Mutations in a minibinder against a Kitasatospora cineracea carbohydrate-binding module

The target was a carbohydrate-binding module family 20 domain-containing protein from Kitasatospora cineracea.

Target sequence: MSSAPRRGDTAAAGTISPIDERWNVSDGAPAAAAFHATATTAYGQNPYLAGNLAELGGWDPAKAVPLTTGSGSYPVWSAGLQLPAGTPIAYEYLLKNPDGTVIWESGDNRTATTPPTGTFTADDTWR

Starting minibinder sequence: QLMSREEFIRFVEAAMEESEEVPLSEEALREIKEALRAGDFDKAQKLLYKHKGGFREALRIVESL

Modelled complex:
């Protein structure tokens, strides 16, 4: 069963009217997030996005988000996903080699805050 | 959300049971210690994954905080 489809009634509190939960859910929409990473890769080497949020795999390279590129886009690799709005994030790119080893990009984690509305876009270059 | 101290301890204990640690440079170990002393368990976790090591020392430090 998914989380409660319903409804808090707060009869005793008195200051907050229970309103239809369709009207009372105003969490802010998740931010659409577009990550673009320019990386030249060897054959069989694939870039991934890792970060601190669960949506970014919680820094576990096995859960990192795959980046893709297409005809005419290489060497730009991209991923689109939904992230919590208005949220600080930390992230870093990694490469997975055909033999299963992982190379993390150099430097400190990249940081940003997702917008409260609209789209987050990162345009990064592998370091 | 930010990782709690207890969540970090459970992560490290599981990792110590499942993998061999790689020897770390002094600089890598210092980075991990600094993150732990600052209470930045997310950064500490990332560094432990990145370097594939320091789990035993990290557990000792965090348990002494």
């Amino acid at each position: 069963m998914s989380s409660a489809p319903r409804r808090g009634d707060t009869a005793a509190a008195g200051t907050i009217s229970p309103i239809d939960e369709r009207w009372n859910v105003s969490d802010g929409a998740p931010a659409a997030a577009a990550f673009h990473a320019t990386a030249t890769t060897a054959y069989g080497q694939n870039p991934y996005l890792a970060g601190n949020l669960a949506e970014l795999g919680g820094w576990d390279p096995a859960k990192a988000v795959p980046l893709t590129t297409g005809s005419g886009s290489y060497p730009v690799w991209s991923a689109g996903l939904q992230l919590p709005a208005g949220t600080p994030i930390a992230y870093e790119y990694l490469l997975k080699n055909p033999d299963g080893t992982v190379i993390w990009e150099s430097g400190d984690n990249r940081t940003a805050t997702t917008p409260p509305t609209g789209t987050f876009t990162a345009d990064d270059t592998w370091r | 959300q930010l990782m709690s101290r207890e969540e970090f301890i459970r992560f490290v204990e599981a990792a110590m049971e499942e993998s061999e640690e790689v020897p770390l440079s002094e600089e890598a170990l210092r980075e991990i210690k600094e993150a732990l002393r600052a209470g930045d368990f997310d950064k500490a976790q990332k560094l432990l994954y990145k370097h594939k090591g320091g789990f035993r020392e990290a557990l000792r430090i965090v348990e002494s905080l």

All structures and changes in binding described here were predicted by computation, and none was checked by experiment.

Trial 1 made the mutation Glu13Lys in the binder's first helix, and the variant ranked about level with the starting design. Neither could be placed reliably on the target, so there were no contacts by which to judge the reversal from negative to positive charge. The starting design remained the parent, meaning the best design so far and the one on which the next mutation was made.

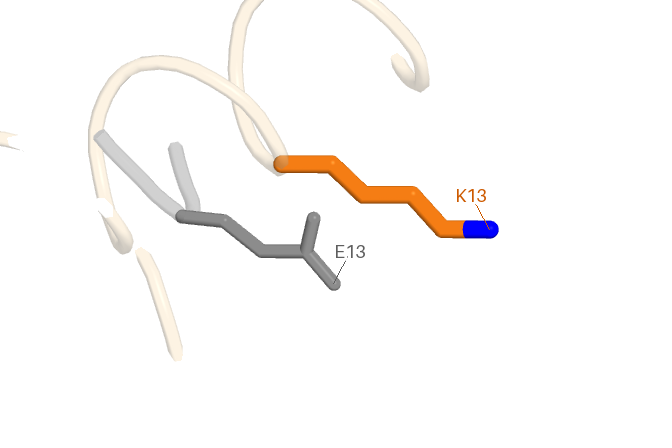
Glu13Lys on the binder, with the old side chain in gray and the new one in orange; target residues, blue in the close-ups, are here too distant to be drawn. Only one of the repeated predictions is pictured each time, with dashes for its possible hydrogen bonds; the description keeps to bonds found in a majority of the models.

Trial 2 introduced Lys50Leu in the binder's third helix, and the predicted effect was negative. A flexible, positively charged side chain gave way to a branched hydrophobic one. The binder's position was uncertain both before and after, so the loss could not be traced to a particular interaction.

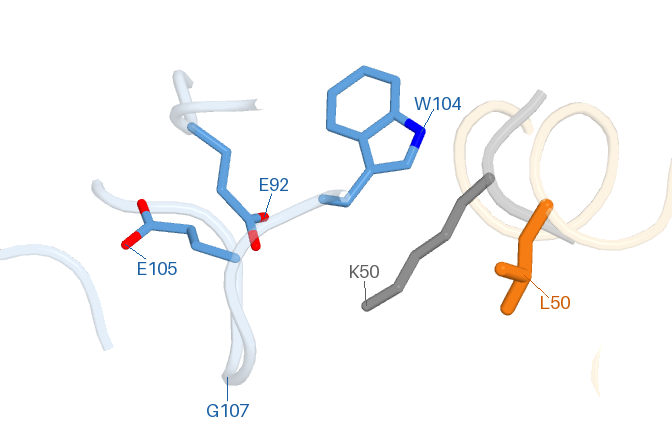
Lys50Leu on the binder, with target residues Glu92, Trp104, Glu105 and Gly107.

In trial 3, Lys50Thr at the same position also ranked lower than the parent, again without a dependable model of the complex. Threonine is small and polar, quite unlike leucine. That both fared worse suggested that the cost lay in losing something lysine supplied, perhaps its charge or its reach.

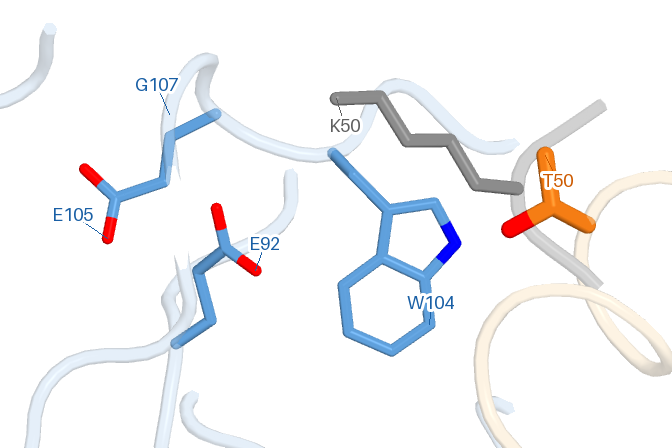
Lys50Thr on the binder, shown with Glu92, Trp104, Glu105 and Gly107 of the target.

Trial 4 combined Gln45Ser, Lys46Gln and Lys50Ile, all in the third helix, and gave a poorer predicted binder. Together they shortened a polar side chain and removed two positive charges, and the binding mode stayed unresolved. The result agreed with the earlier replacements of binder Lys50, but could not be assigned to any one of the three mutations.

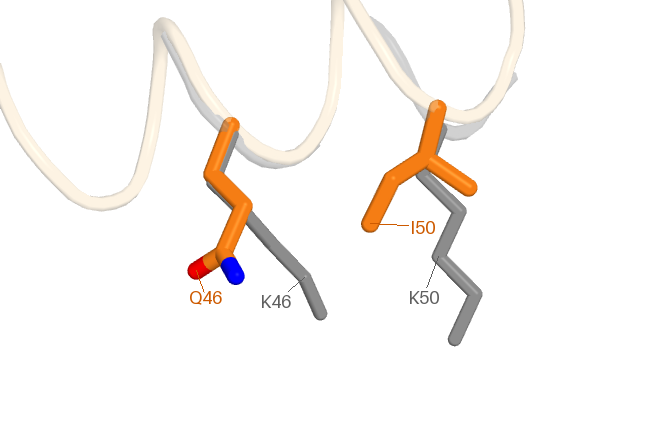
Lys46Gln and Lys50Ile, with the parent superimposed on the variant's pose and no target residue near enough to draw.

Trial 5 tested Lys46Ile alone, and predicted binding was weaker. Isoleucine is uncharged and branches close to the backbone, so it offers neither the amino group nor the flexibility of lysine. No trustworthy contacts were available to show which difference mattered.

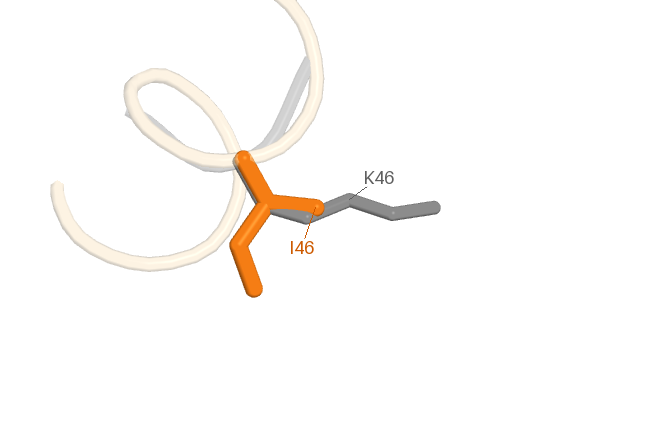
Lys46Ile, with the parent overlaid on the variant's pose and no target residue within drawing range.

With Tyr49Arg in trial 6, the design was less likely to bind, by the model. The mutation exchanged an aromatic ring on the third helix for a long, positively charged side chain. The placement on the target remained too uncertain to explain the result, though extra positive charge on this helix was evidently not enough in itself.

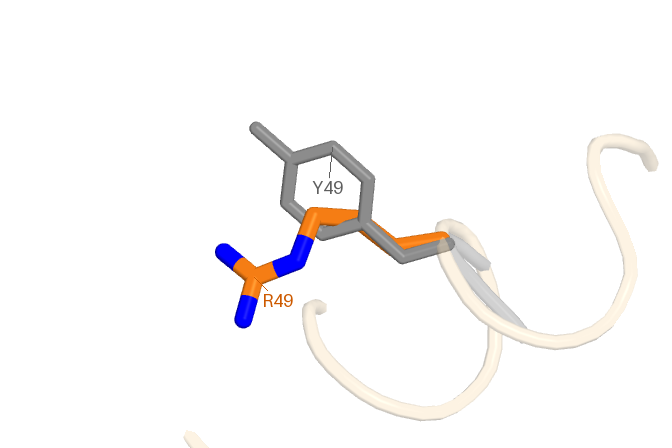
Tyr49Arg, with the parent aligned to the variant's pose and no target residue close enough to appear.

Trial 7, Lys50Pro, ranked lower than the parent and yielded no reliable complex. Proline lacks the backbone amide hydrogen that a helix uses for hydrogen bonding, so it may have disturbed the third helix. However, leucine and threonine had also lost ground here, and the absence of lysine was the simplest shared explanation. The starting design was still the parent.

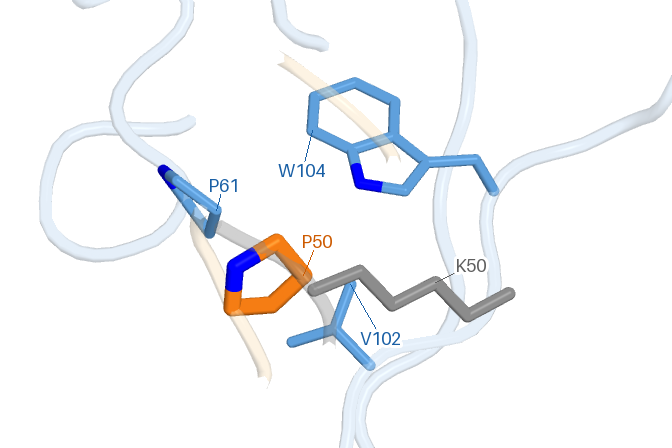
Lys50Pro, with the parent superimposed on the variant's pose and target residues Pro61, Val102 and Trp104 drawn.

Trial 8 made Gln45Lys in the third helix, and the variant ranked higher. Where the parent had no well-defined position, this design settled on the target, with binder Lys45 donating a hydrogen bond to the backbone of Gly58 in a target loop. Lysine reaches farther than glutamine, and its charged amino group is a good partner for a backbone carbonyl oxygen, which may have helped fix the helix in place. In this arrangement binder Lys46 and Tyr49 both lay against target Trp59. Gln45Lys was carried forward in the new parent.

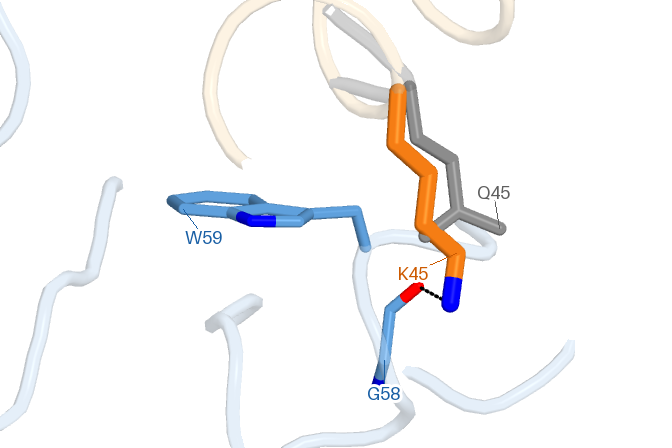
Gln45Lys on the binder, with target residues Gly58 and Trp59.

In trial 9, Lys46Phe had a large negative predicted effect. In the parent, binder Lys46 rested against target Trp59, Trp104 and Asn109, formed a salt bridge with target Glu92 and also hydrogen-bonded to Asn109. With phenylalanine there, the binder no longer had a clear placement. Lysine suits such a site because its hydrocarbon stem can lie along tryptophan rings while its charged tip meets polar partners. Phenylalanine could offer a nonpolar surface, but neither the salt bridge nor the hydrogen bond, which probably accounted for the loss.

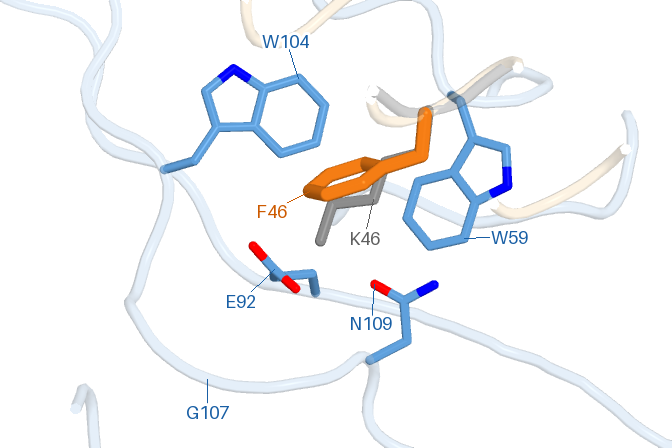
Lys46Phe, with the variant overlaid on the parent's pose beside target Trp59, Glu92, Trp104, Gly107 and Asn109.

Trial 10 introduced Lys45Asp, and predicted binding was far weaker. The parent's hydrogen bond from Lys45 to the backbone of target Gly58 gave way to an uncertain complex. Aspartate is short and negatively charged, and cannot ordinarily donate a hydrogen bond to a carbonyl. Taken with the original glutamine, which can donate but is shorter than lysine and neutral, this pointed to a preference for length and positive charge at binder position 45.

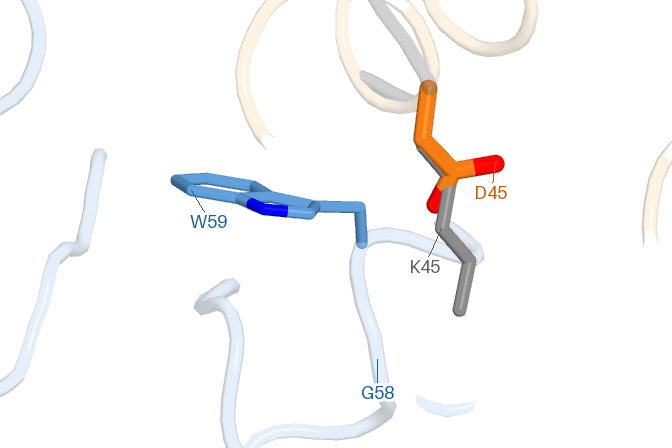
Lys45Asp, with the variant aligned to the parent's pose and target Gly58 and Trp59 drawn.

Tyr49Thr, in trial 11, produced a much poorer predicted binder. The parent's Tyr49 lay across target Trp59, Asp60 and Pro61, whereas the threonine variant could not be positioned with confidence. Aromatic rings pack well against both tryptophan and proline, and threonine was probably too small to cover this stretch of loop.

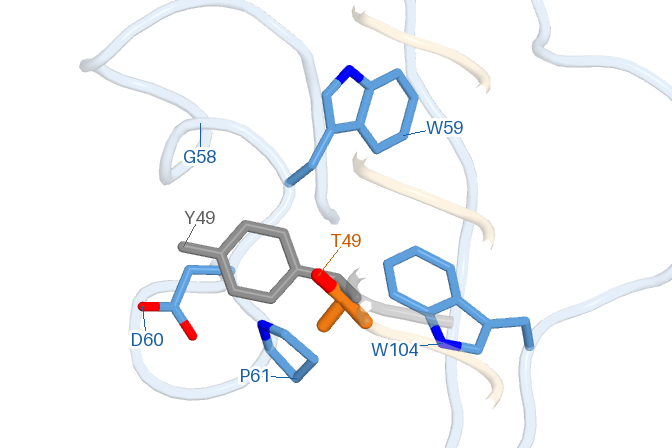
Tyr49Thr on the binder, with target residues Gly58, Trp59, Asp60, Pro61 and Trp104.

Trial 12 tested Lys46Leu, which ranked far lower than the parent. No dependable interface replaced the one in which binder Lys46 had met the target's tryptophans, Glu92 and Asn109. Leucine fits well in helices and is smaller than phenylalanine, so neither helix strain nor ring bulk seemed a sufficient explanation at this position. Isoleucine, phenylalanine and leucine had all fared worse, and all lack the charged amino group.

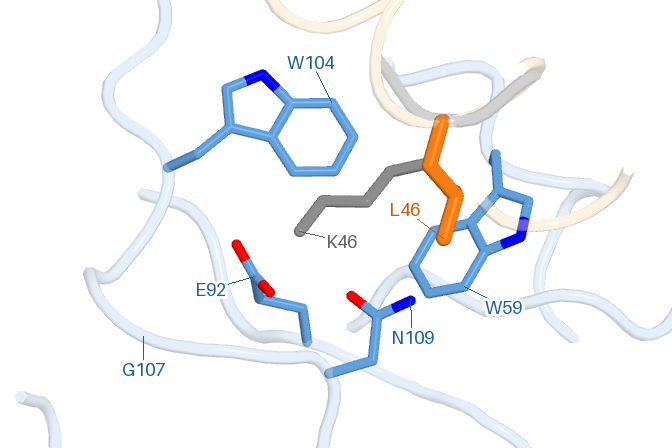
Lys46Leu, with the variant superimposed on the parent's pose among target Trp59, Glu92, Trp104, Gly107 and Asn109.

In trial 13, Tyr49Glu left the design much less likely to bind, by the model. The ring that had covered target Trp59, Asp60 and Pro61 was gone, and the binding mode became uncertain. A carboxylate near target Asp60 may have been repelled, but neutral threonine had also caused a large drop, and positive arginine had set back the starting design. Lost aromatic packing was the likelier common cause.

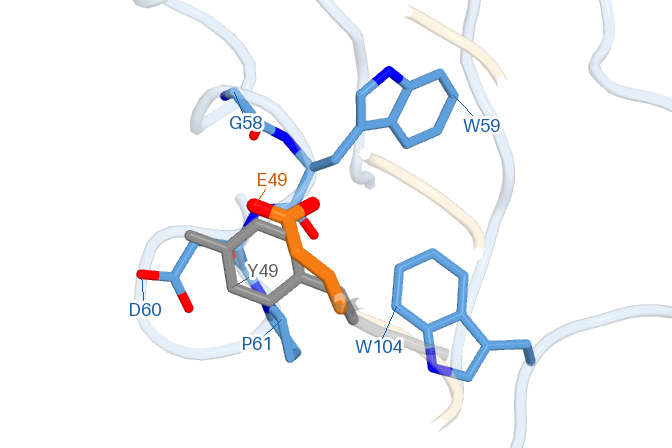
Tyr49Glu, with the variant overlaid on the parent's pose beside target Gly58, Trp59, Asp60, Pro61 and Trp104.

Trial 14 combined Gln1Val at the binder's N-terminus with Asp42Leu and Tyr49Met in the third helix, and the predicted effect was strongly negative. In the parent, Gln1 only grazed target Leu53 and Thr87, and Asp42 made marginal contact with target Asn52 and Trp59, while Tyr49 sat against the target loop from Trp59 to Pro61. The variant had no reliable placement. Earlier trials made the loss of tyrosine a plausible cause, although the three mutations were not tested separately. The parent still carried only Gln45Lys.

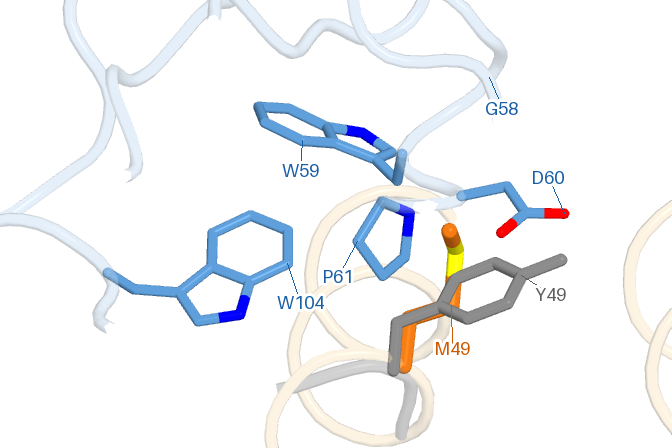
Tyr49Met, with the variant aligned to the parent's pose and target Gly58, Trp59, Asp60, Pro61 and Trp104 drawn.

Trial 15 made Asp42Ser, and predicted binding was far stronger. Binder Asp42 had only brushed target Asn52 and Trp59, whereas Ser42 formed a hydrogen bond with that tryptophan. A small, neutral hydroxyl is less costly to withdraw from water than a carboxylate, and it may have let the helix sit more snugly beside the indole ring. Asp42Ser joined Gln45Lys in the parent.

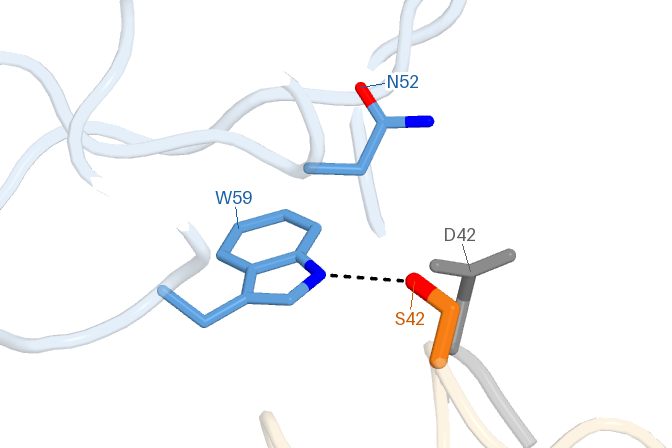
Asp42Ser on the binder, with target residues Asn52 and Trp59.

Trial 16 combined Ser19Ala in a binder loop, Lys43Leu in the third helix and Arg60Glu in the fourth, and gave a better predicted binder. Binder positions 19 and 60 had no consistent contact with the target before or after. Lys43 had none either, and its leucine replacement only skimmed target Asn109. The clearer changes were at unmutated residues: binder Leu2 came to rest against target Asn52, and binder Lys50 gained a salt bridge with target Glu92 and a hydrogen bond to the backbone of target Glu105. The mutations may have shifted how the binder sat, but their own contacts did little to explain the gain, and none could be credited alone. All three were kept.

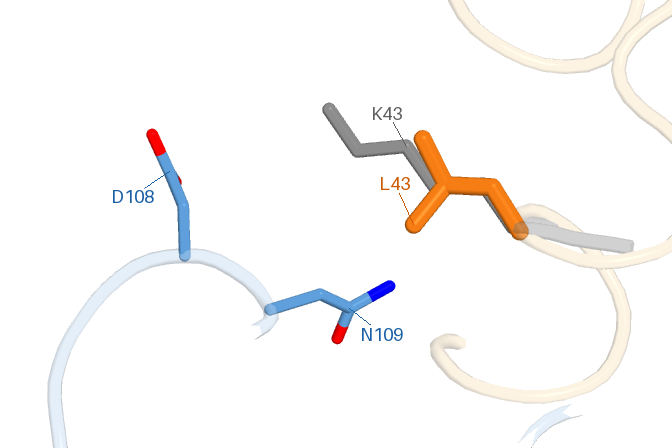
Lys43Leu on the binder, with target residues Asp108 and Asn109.

The best design overall came from trial 16 and carried Ser19Ala, Asp42Ser, Lys43Leu, Gln45Lys and Arg60Glu. It ranked far higher than the starting design, and its interface was predicted with confidence.

Final minibinder sequence: QLMSREEFIRFVEAAMEEAEEVPLSEEALREIKEALRAGDFSLAKKLLYKHKGGFREALEIVESL

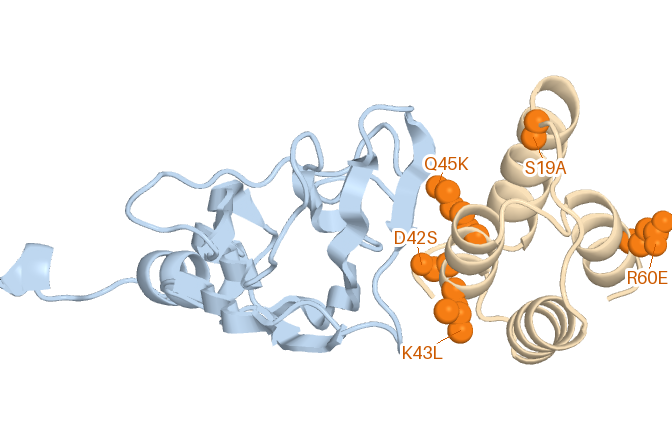
The whole final complex, with the target in pale blue, the binder in pale orange and the side chains that differ from the start as orange spheres.

The predictions favored a binder that presented positions 42, 45, 46, 49 and 50 of its third helix to the target surface around Trp59, Trp104 and Glu92. At binder position 42 they favored a small, neutral serine, which in the final complex hydrogen-bonded to target Trp59 through both side chain and backbone. Position 45 was best served by a lysine reaching the backbone of target Gly58, and position 49 by a tyrosine ring covering target Trp59, Asp60 and Pro61. Binder Lys46 and Lys50 each combined packing against tryptophan with a salt bridge to target Glu92, the former also hydrogen-bonding to target Asn109 and the latter to the backbone of target Glu105. Outside the helix, binder Leu2 added packing against target Asn52 and Leu53.

The predictions disfavored aspartate at binder positions 42 and 45, the nonaromatic replacements tried for Tyr49, and every tested substitute for Lys46 or Lys50. Although tryptophans lay at the center of the site, hydrophobic replacements for those lysines gave poorer predicted binders. The model preferred long, positively charged side chains there, able to lie along the rings and still reach the polar groups beside them.